Biochemist: The target is Single-minded 2 from Hemiptera, possibly just one domain of it: MFMFRASLDLKLIFLDARVSQLTGYEPQDLIEKTLYHYIHGNDIHNMRLSHHTLLLKGQVTTKYYRLLAKDGGWVWVQSYATIVHNSRSSRPHCIVSVNYVLR

The starting binder is a nanobody, numbered sequentially along its chain: QVQLQESGGGLVQAGGSLRLSCAASRSGVIIILMNWYRQPPGMQRELVATIDITGSTNYADSVKGRFTISRDRARNTVYLQMNSLKPEDTGVYYCNALIADLETLGAEKYWGQGTQVTVSS

Predicted structure:
Amino acid sequence: MFMFRASLDLKLIFLDARVSQLTGYEPQDLIEKTLYHYIHGNDIHNMRLSHHTLLLKGQVTTKYYRLLAKDGGWVWVQSYATIVHNSRSSRPHCIVSVNYVLR
Amino acid sequence: QVQLQESGGGLVQAGGSLRLSCAASRSGVIIILMNWYRQPPGMQRELVATIDITGSTNYADSVKGRFTISRDRARNTVYLQMNSLKPEDTGVYYCNALIADLETLGAEKYWGQGTQVTVSS
Repeated sequence: MFMFRASLDLKLIFLDARVSQLTGYEPQDLIEKTLYHYIHGNDIHNMRLSHHTLLLKGQVTTKYYRLLAKDGGWVWVQSYATIVHNSRSSRPHCIVSVNYVLR
Repeated sequence: QVQLQESGGGLVQAGGSLRLSCAASRSGVIIILMNWYRQPPGMQRELVATIDITGSTNYADSVKGRFTISRDRARNTVYLQMNSLKPEDTGVYYCNALIADLETLGAEKYWGQGTQVTVSS
């Protein structure tokens, strides 16, 4: 499993180093990219529904979705995500996600 | 580091109730997924109940309708309400949690040390 932080539109801010073992990407390869770029086209609709639920309810458990690996293959992922509030700022909150890779 | 502490175990007669608690040791963490396991005497550890980040729950068939898992997000605590206890429910109960740590920017699974539940007939 690996953790990431993202903006509310799922632009990646931080990824823990385990992402490299699980996907082949280094964290710096993914920073500032949208997560949607790496999601299999057939899984986009369910991911948009999960994203909407996350923004509305503050947390979501996704269905399994396929994430593009650096070698061109697909890895199956389920994510547990929550919105984290920054109590010291009026800025928008971020998304924290813990991601299980089921290869 | 984060630690999980179970409490609420004890000796109870069949038909009685107990409420177990599992608490994370510090702030700055988010419980993503919490499981209760039990280990009956001389048997393997078995999954009893699960609660996820959304509050969605699942139960082993042997405890459905008698046990209720719940969470208090503000206290970083998960509970197991155990009603209509049977001698077969005797064992050591462990909490297991997937925790996102906002200070170390990582996520790990943690185990509690366990709490004994004994149901006498």

How does it sit?

Structural biologist: All structures and outcomes here are computed predictions, untested by experiment. The nanobody lies mainly against the target's strands. In CDR1, I30 meets target T82, and I32 meets target Y80 and V98. In CDR2, D52 hydrogen-bonds to target T61, while I53 and T54 cover target Q59 to T61, Y80 and T82. CDR3 sets L98, L102 and L105 against target M1, V98, V96 and F14. Target R18, in a helix, binds the A107 backbone and forms a salt bridge with E108.

Biochemist: What does I30->V + D101->Y do?

Structural biologist: It is predicted to destabilize the complex severely. I30 rested on target T82 and D101 grazed target M3, but the variant has no reliable placement, so neither swap can be singled out.

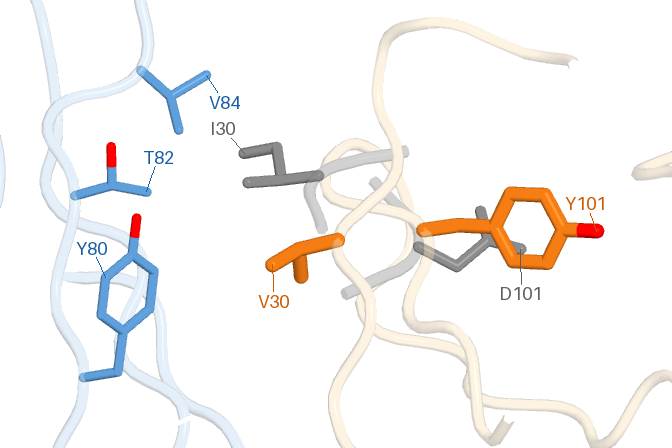
I30->V + D101->Y near target Y80, T82 and V84, with old side chains gray, new ones orange and target residues blue. The close-ups each come from a single predicted structure, whose polar contacts are dashed; the description keeps to bonds found in a majority of the models.

Biochemist: And L105->Y?

Structural biologist: Little change is expected. Tyrosine keeps leucine's contact with target F14 and also reaches target R5, so there seems to be room for a ring but no reward.

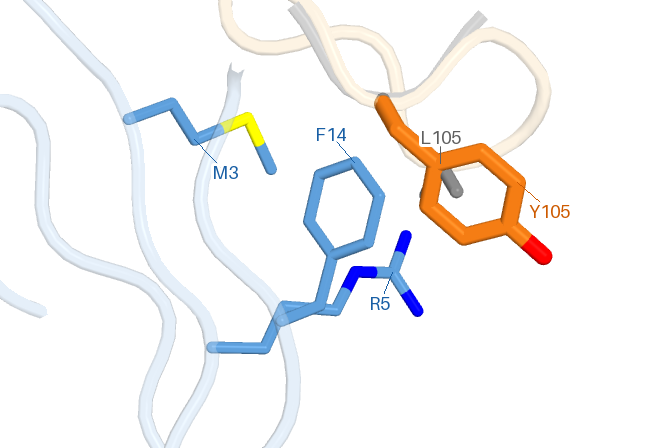
L105->Y with target M3, R5 and F14.

Biochemist: What about E108->P?

Structural biologist: That is expected to hurt. The salt bridge to target R18 goes and the binder shifts, with I32 leaving target Y80 and V98 for M1 and D52 losing target T61. Proline's backbone constraint may matter, beyond the lost charge.

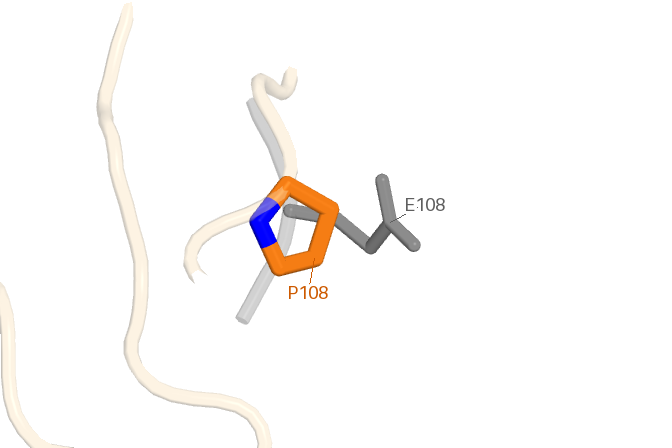
E108->P, with the old binder laid onto the new pose and no target residue near enough to draw.

Biochemist: How does A100->F fare?

Structural biologist: Strong destabilization is predicted. Alanine lightly brushed target M3, V96 and V98, and with phenylalanine no dependable pose emerges. The space probably cannot hold a ring.

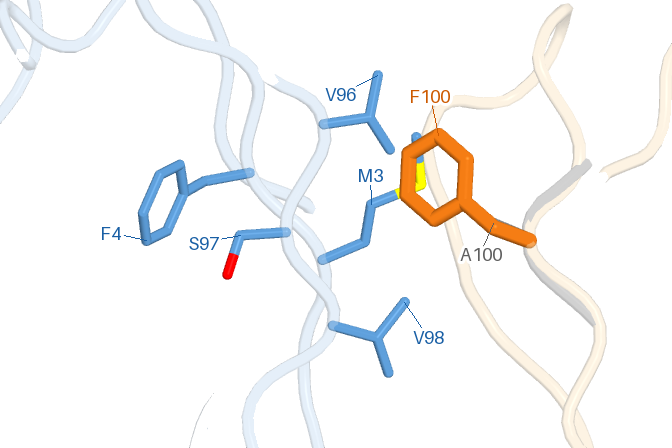
A100->F laid onto the earlier pose, with target M3, F4, V96, S97 and V98.

Biochemist: And D52->N + E108->Y?

Structural biologist: Predicted stability stays about level. Asparagine preserves the hydrogen bond to target T61, while tyrosine trades the salt bridge for glancing contact with target M1 and R18. That bridge looks dispensable here.

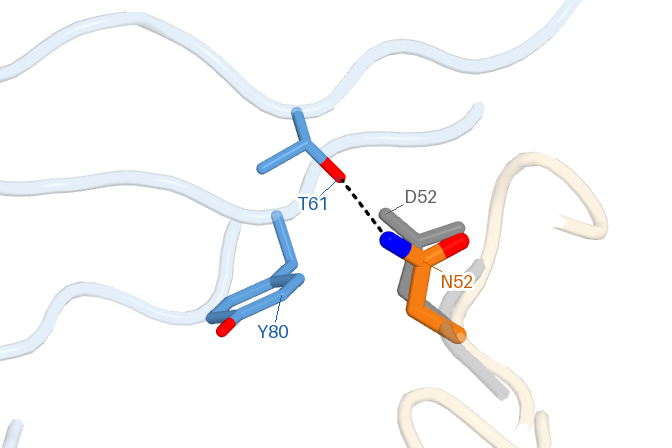
D52->N with target T61 and Y80.

Biochemist: What about D52->S + E108->Y?

Structural biologist: This is expected neither to help nor to hurt. Y108 sits as before, but the shorter serine makes no lasting target contact, suggesting that the bond to target T61 contributes little.

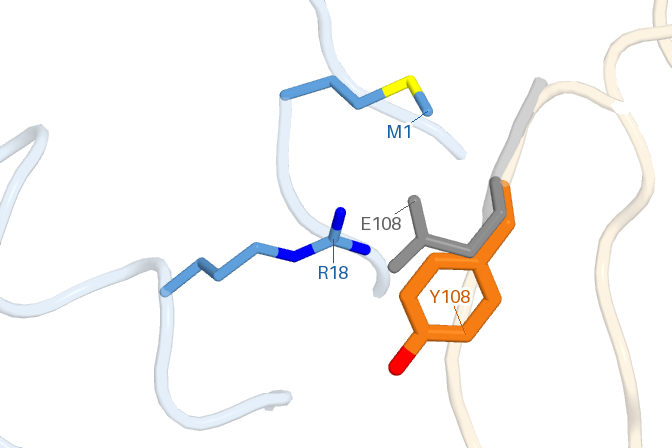
E108->Y with target M1 and R18.

Biochemist: What does A107->Y do?

Structural biologist: It leaves predicted stability much the same. Alanine touched target V98 and bonded to R18 through its backbone; tyrosine lies against target M1 and R18, still with a hydrogen bond to the latter. The binder shifts and CDR1 changes partners, so gains may offset losses.

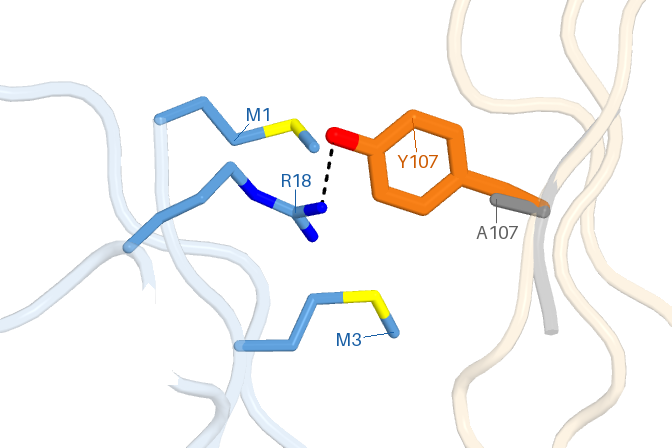
A107->Y with target M1, M3 and R18, the old binder laid onto the new pose.

Biochemist: And L102->E + E108->R?

Structural biologist: No real difference is expected. Position 102 gives up target V96 for faint contact with target R5 and V84, and R108 loses the salt bridge, just skimming target M1. The contacts don't explain why this is tolerated.

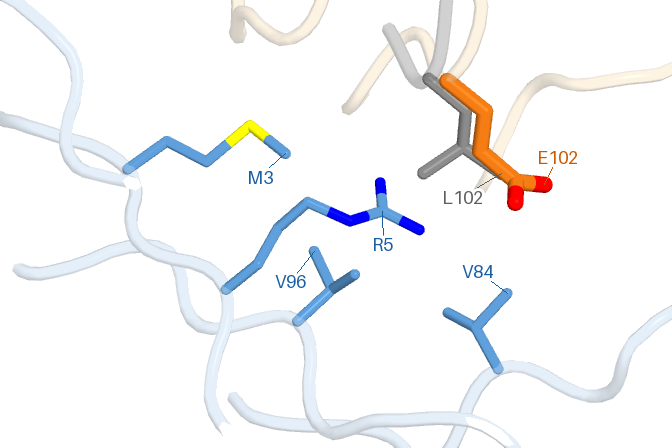
L102->E with target M3, R5, V84 and V96.

Biochemist: How about I32->L + L105->V?

Structural biologist: The pair is expected to hurt badly. I32 lay against target Y80 and V98, and L105 against F14, but now the binder cannot be placed with confidence. Both swaps stay hydrophobic, so shape may matter, though either could be responsible.

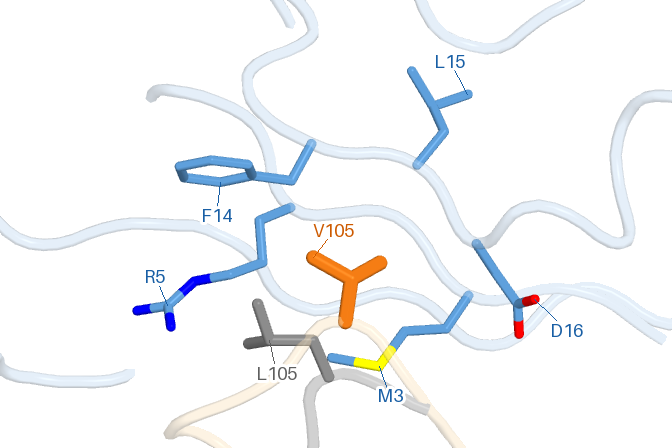
L105->V with target M3, R5, F14, L15 and D16.

Biochemist: What about L98->V?

Structural biologist: It is predicted to stabilize the complex and becomes the best design so far. The binder's residue 98 keeps target M1 but releases the target's V98. Elsewhere, D52 gains target Y80 and L102 loses target V96. The smaller side chain may let the surfaces settle together better.

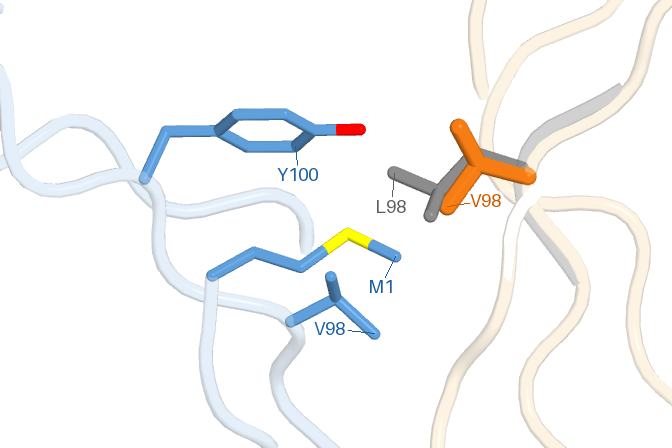
Binder L98->V with target M1, V98 and Y100.

Biochemist: With that carried forward, what does G106->R do?

Structural biologist: This is expected to help, making it the best design so far. Glycine only grazed target M3, whereas arginine lies against target R18, and L102 regains target V96. Two positive charges come close, but the added packing may outweigh repulsion, perhaps helped by the target's nearby D16.

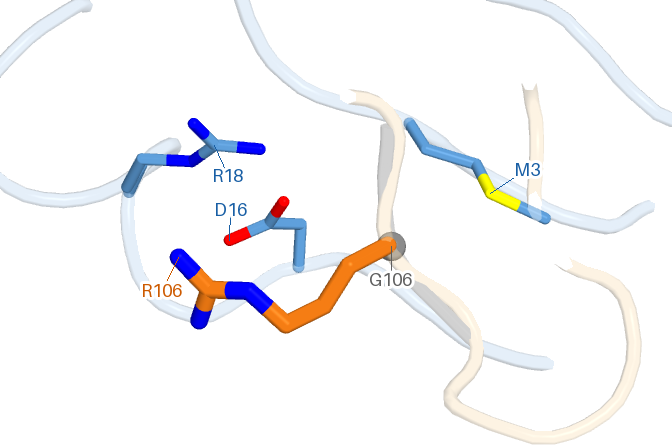
G106->R with target M3, D16 and R18.

Biochemist: Keeping both swaps, what about L102->Y?

Structural biologist: A large loss of stability is predicted. Leucine met target V96; tyrosine meets V84 instead, and A107 picks up target M3. Since glutamate was tolerated in an earlier pair, the ring's bulk is a likelier cause than the lost contact alone.

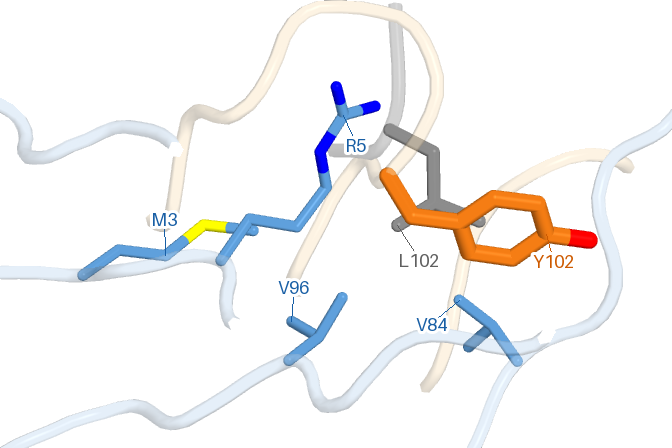
L102->Y with target M3, R5, V84 and V96.

Biochemist: And R106->K?

Structural biologist: The complex is predicted to be about as stable, so arginine stays. Lysine only brushes target M3, D16 and R18, and L105 loses a contact it had acquired with target R5. Either long, positive side chain seems acceptable.

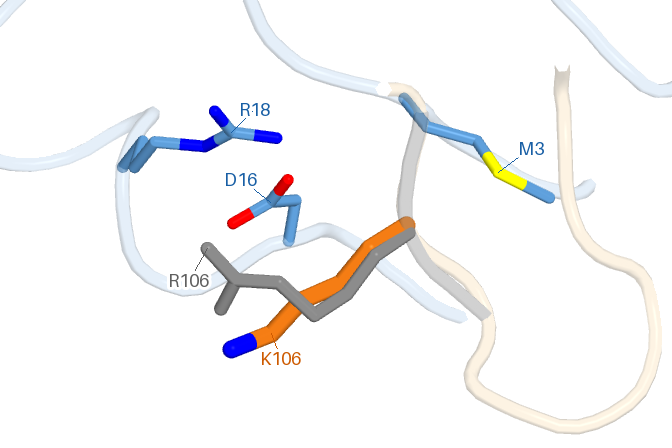
R106->K with target M3, D16 and R18.

Biochemist: What does L33->I do in CDR1?

Structural biologist: Its expected effect is negligible, and leucine remains. Both isomers nestle against target Y80 and Y100, which apparently accept either branching pattern.

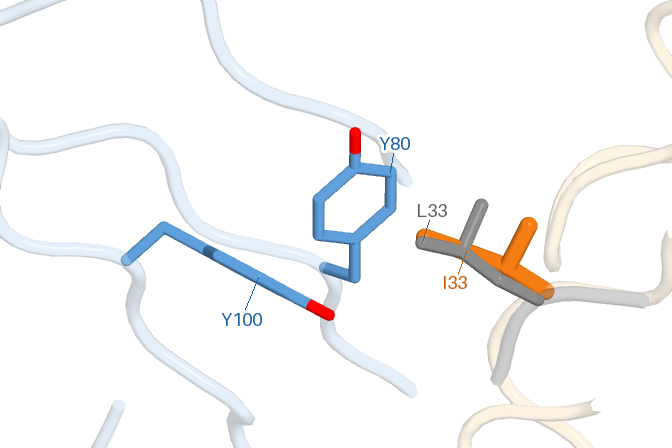
L33->I with target Y80 and Y100.

Biochemist: How about D52->I + L105->D?

Structural biologist: Together they are predicted to stabilize the complex, and both join the best design so far. Isoleucine drops the hydrogen bond to target T61 but keeps Y80, a suitable partner for a hydrophobic side chain. Aspartate retains leucine's contacts with target R5 and F14, adds M3 and forms a salt bridge with R5. The L102 backbone also bonds to that arginine. Neither swap appears alone, so the credit can't be divided.

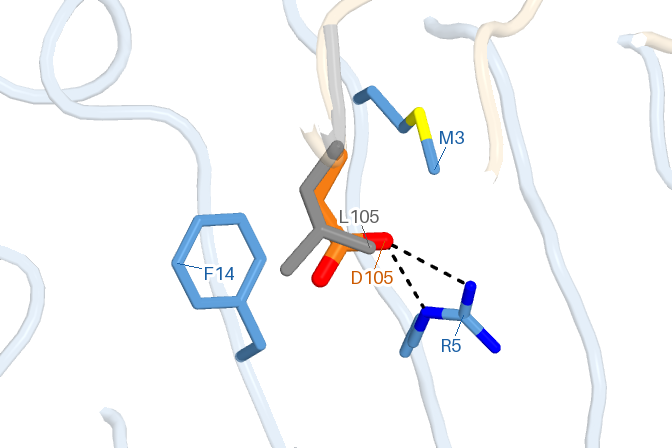
L105->D with target M3, R5 and F14.

Biochemist: And V98->P in the binder?

Structural biologist: That is expected to hurt, so valine stays. Both touch target M1, leaving the loss unexplained by contacts. Proline may distort the base of CDR3.

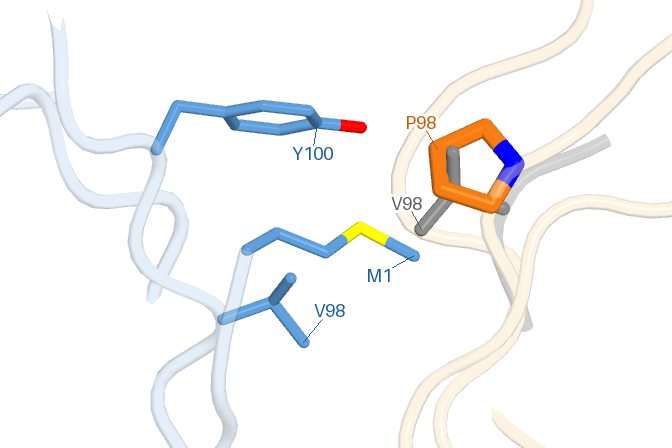
Binder V98->P with target M1, V98 and Y100.

Biochemist: Which design is best overall?

Structural biologist: The one with D52->I + L98->V + L105->D + G106->R. It is predicted to form a far more stable complex than the starting design, with a confidently modelled interface in which R106 also makes a salt bridge with target D16.

Its sequence is: QVQLQESGGGLVQAGGSLRLSCAASRSGVIIILMNWYRQPPGMQRELVATIIITGSTNYADSVKGRFTISRDRARNTVYLQMNSLKPEDTGVYYCNAVIADLETDRAEKYWGQGTQVTVSS

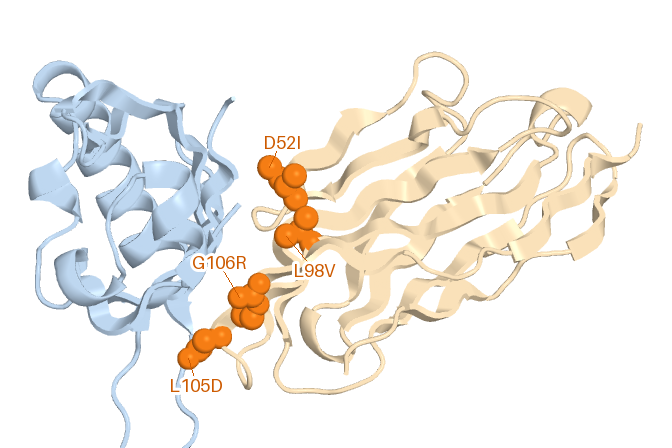
The final complex, with the target pale blue, the binder pale orange and side chains that differ from the start as orange spheres.

Biochemist: So what does this target want from a binder?

Structural biologist: The predictions favor aliphatic side chains across its strands: binder I30, I32, I52 and I53 over target Y80, T82 and V98, with T54 beside target Q59 and V60, and leucine or isoleucine at 33. In CDR3 they favor valine at 98 against target M1, a small residue at 100, and leucine at 102 against target V84 and V96.

Near the target's charged residues, they favor aspartate at 105 facing R5, at least when paired with I52, and arginine or lysine at 106 near D16 and R18. Binder A107 and E108 engage target R18, though both can be replaced. They disfavor aromatic rings at 100 and 102, proline at 98 and 108, and the combinations I30->V + D101->Y and I32->L + L105->V.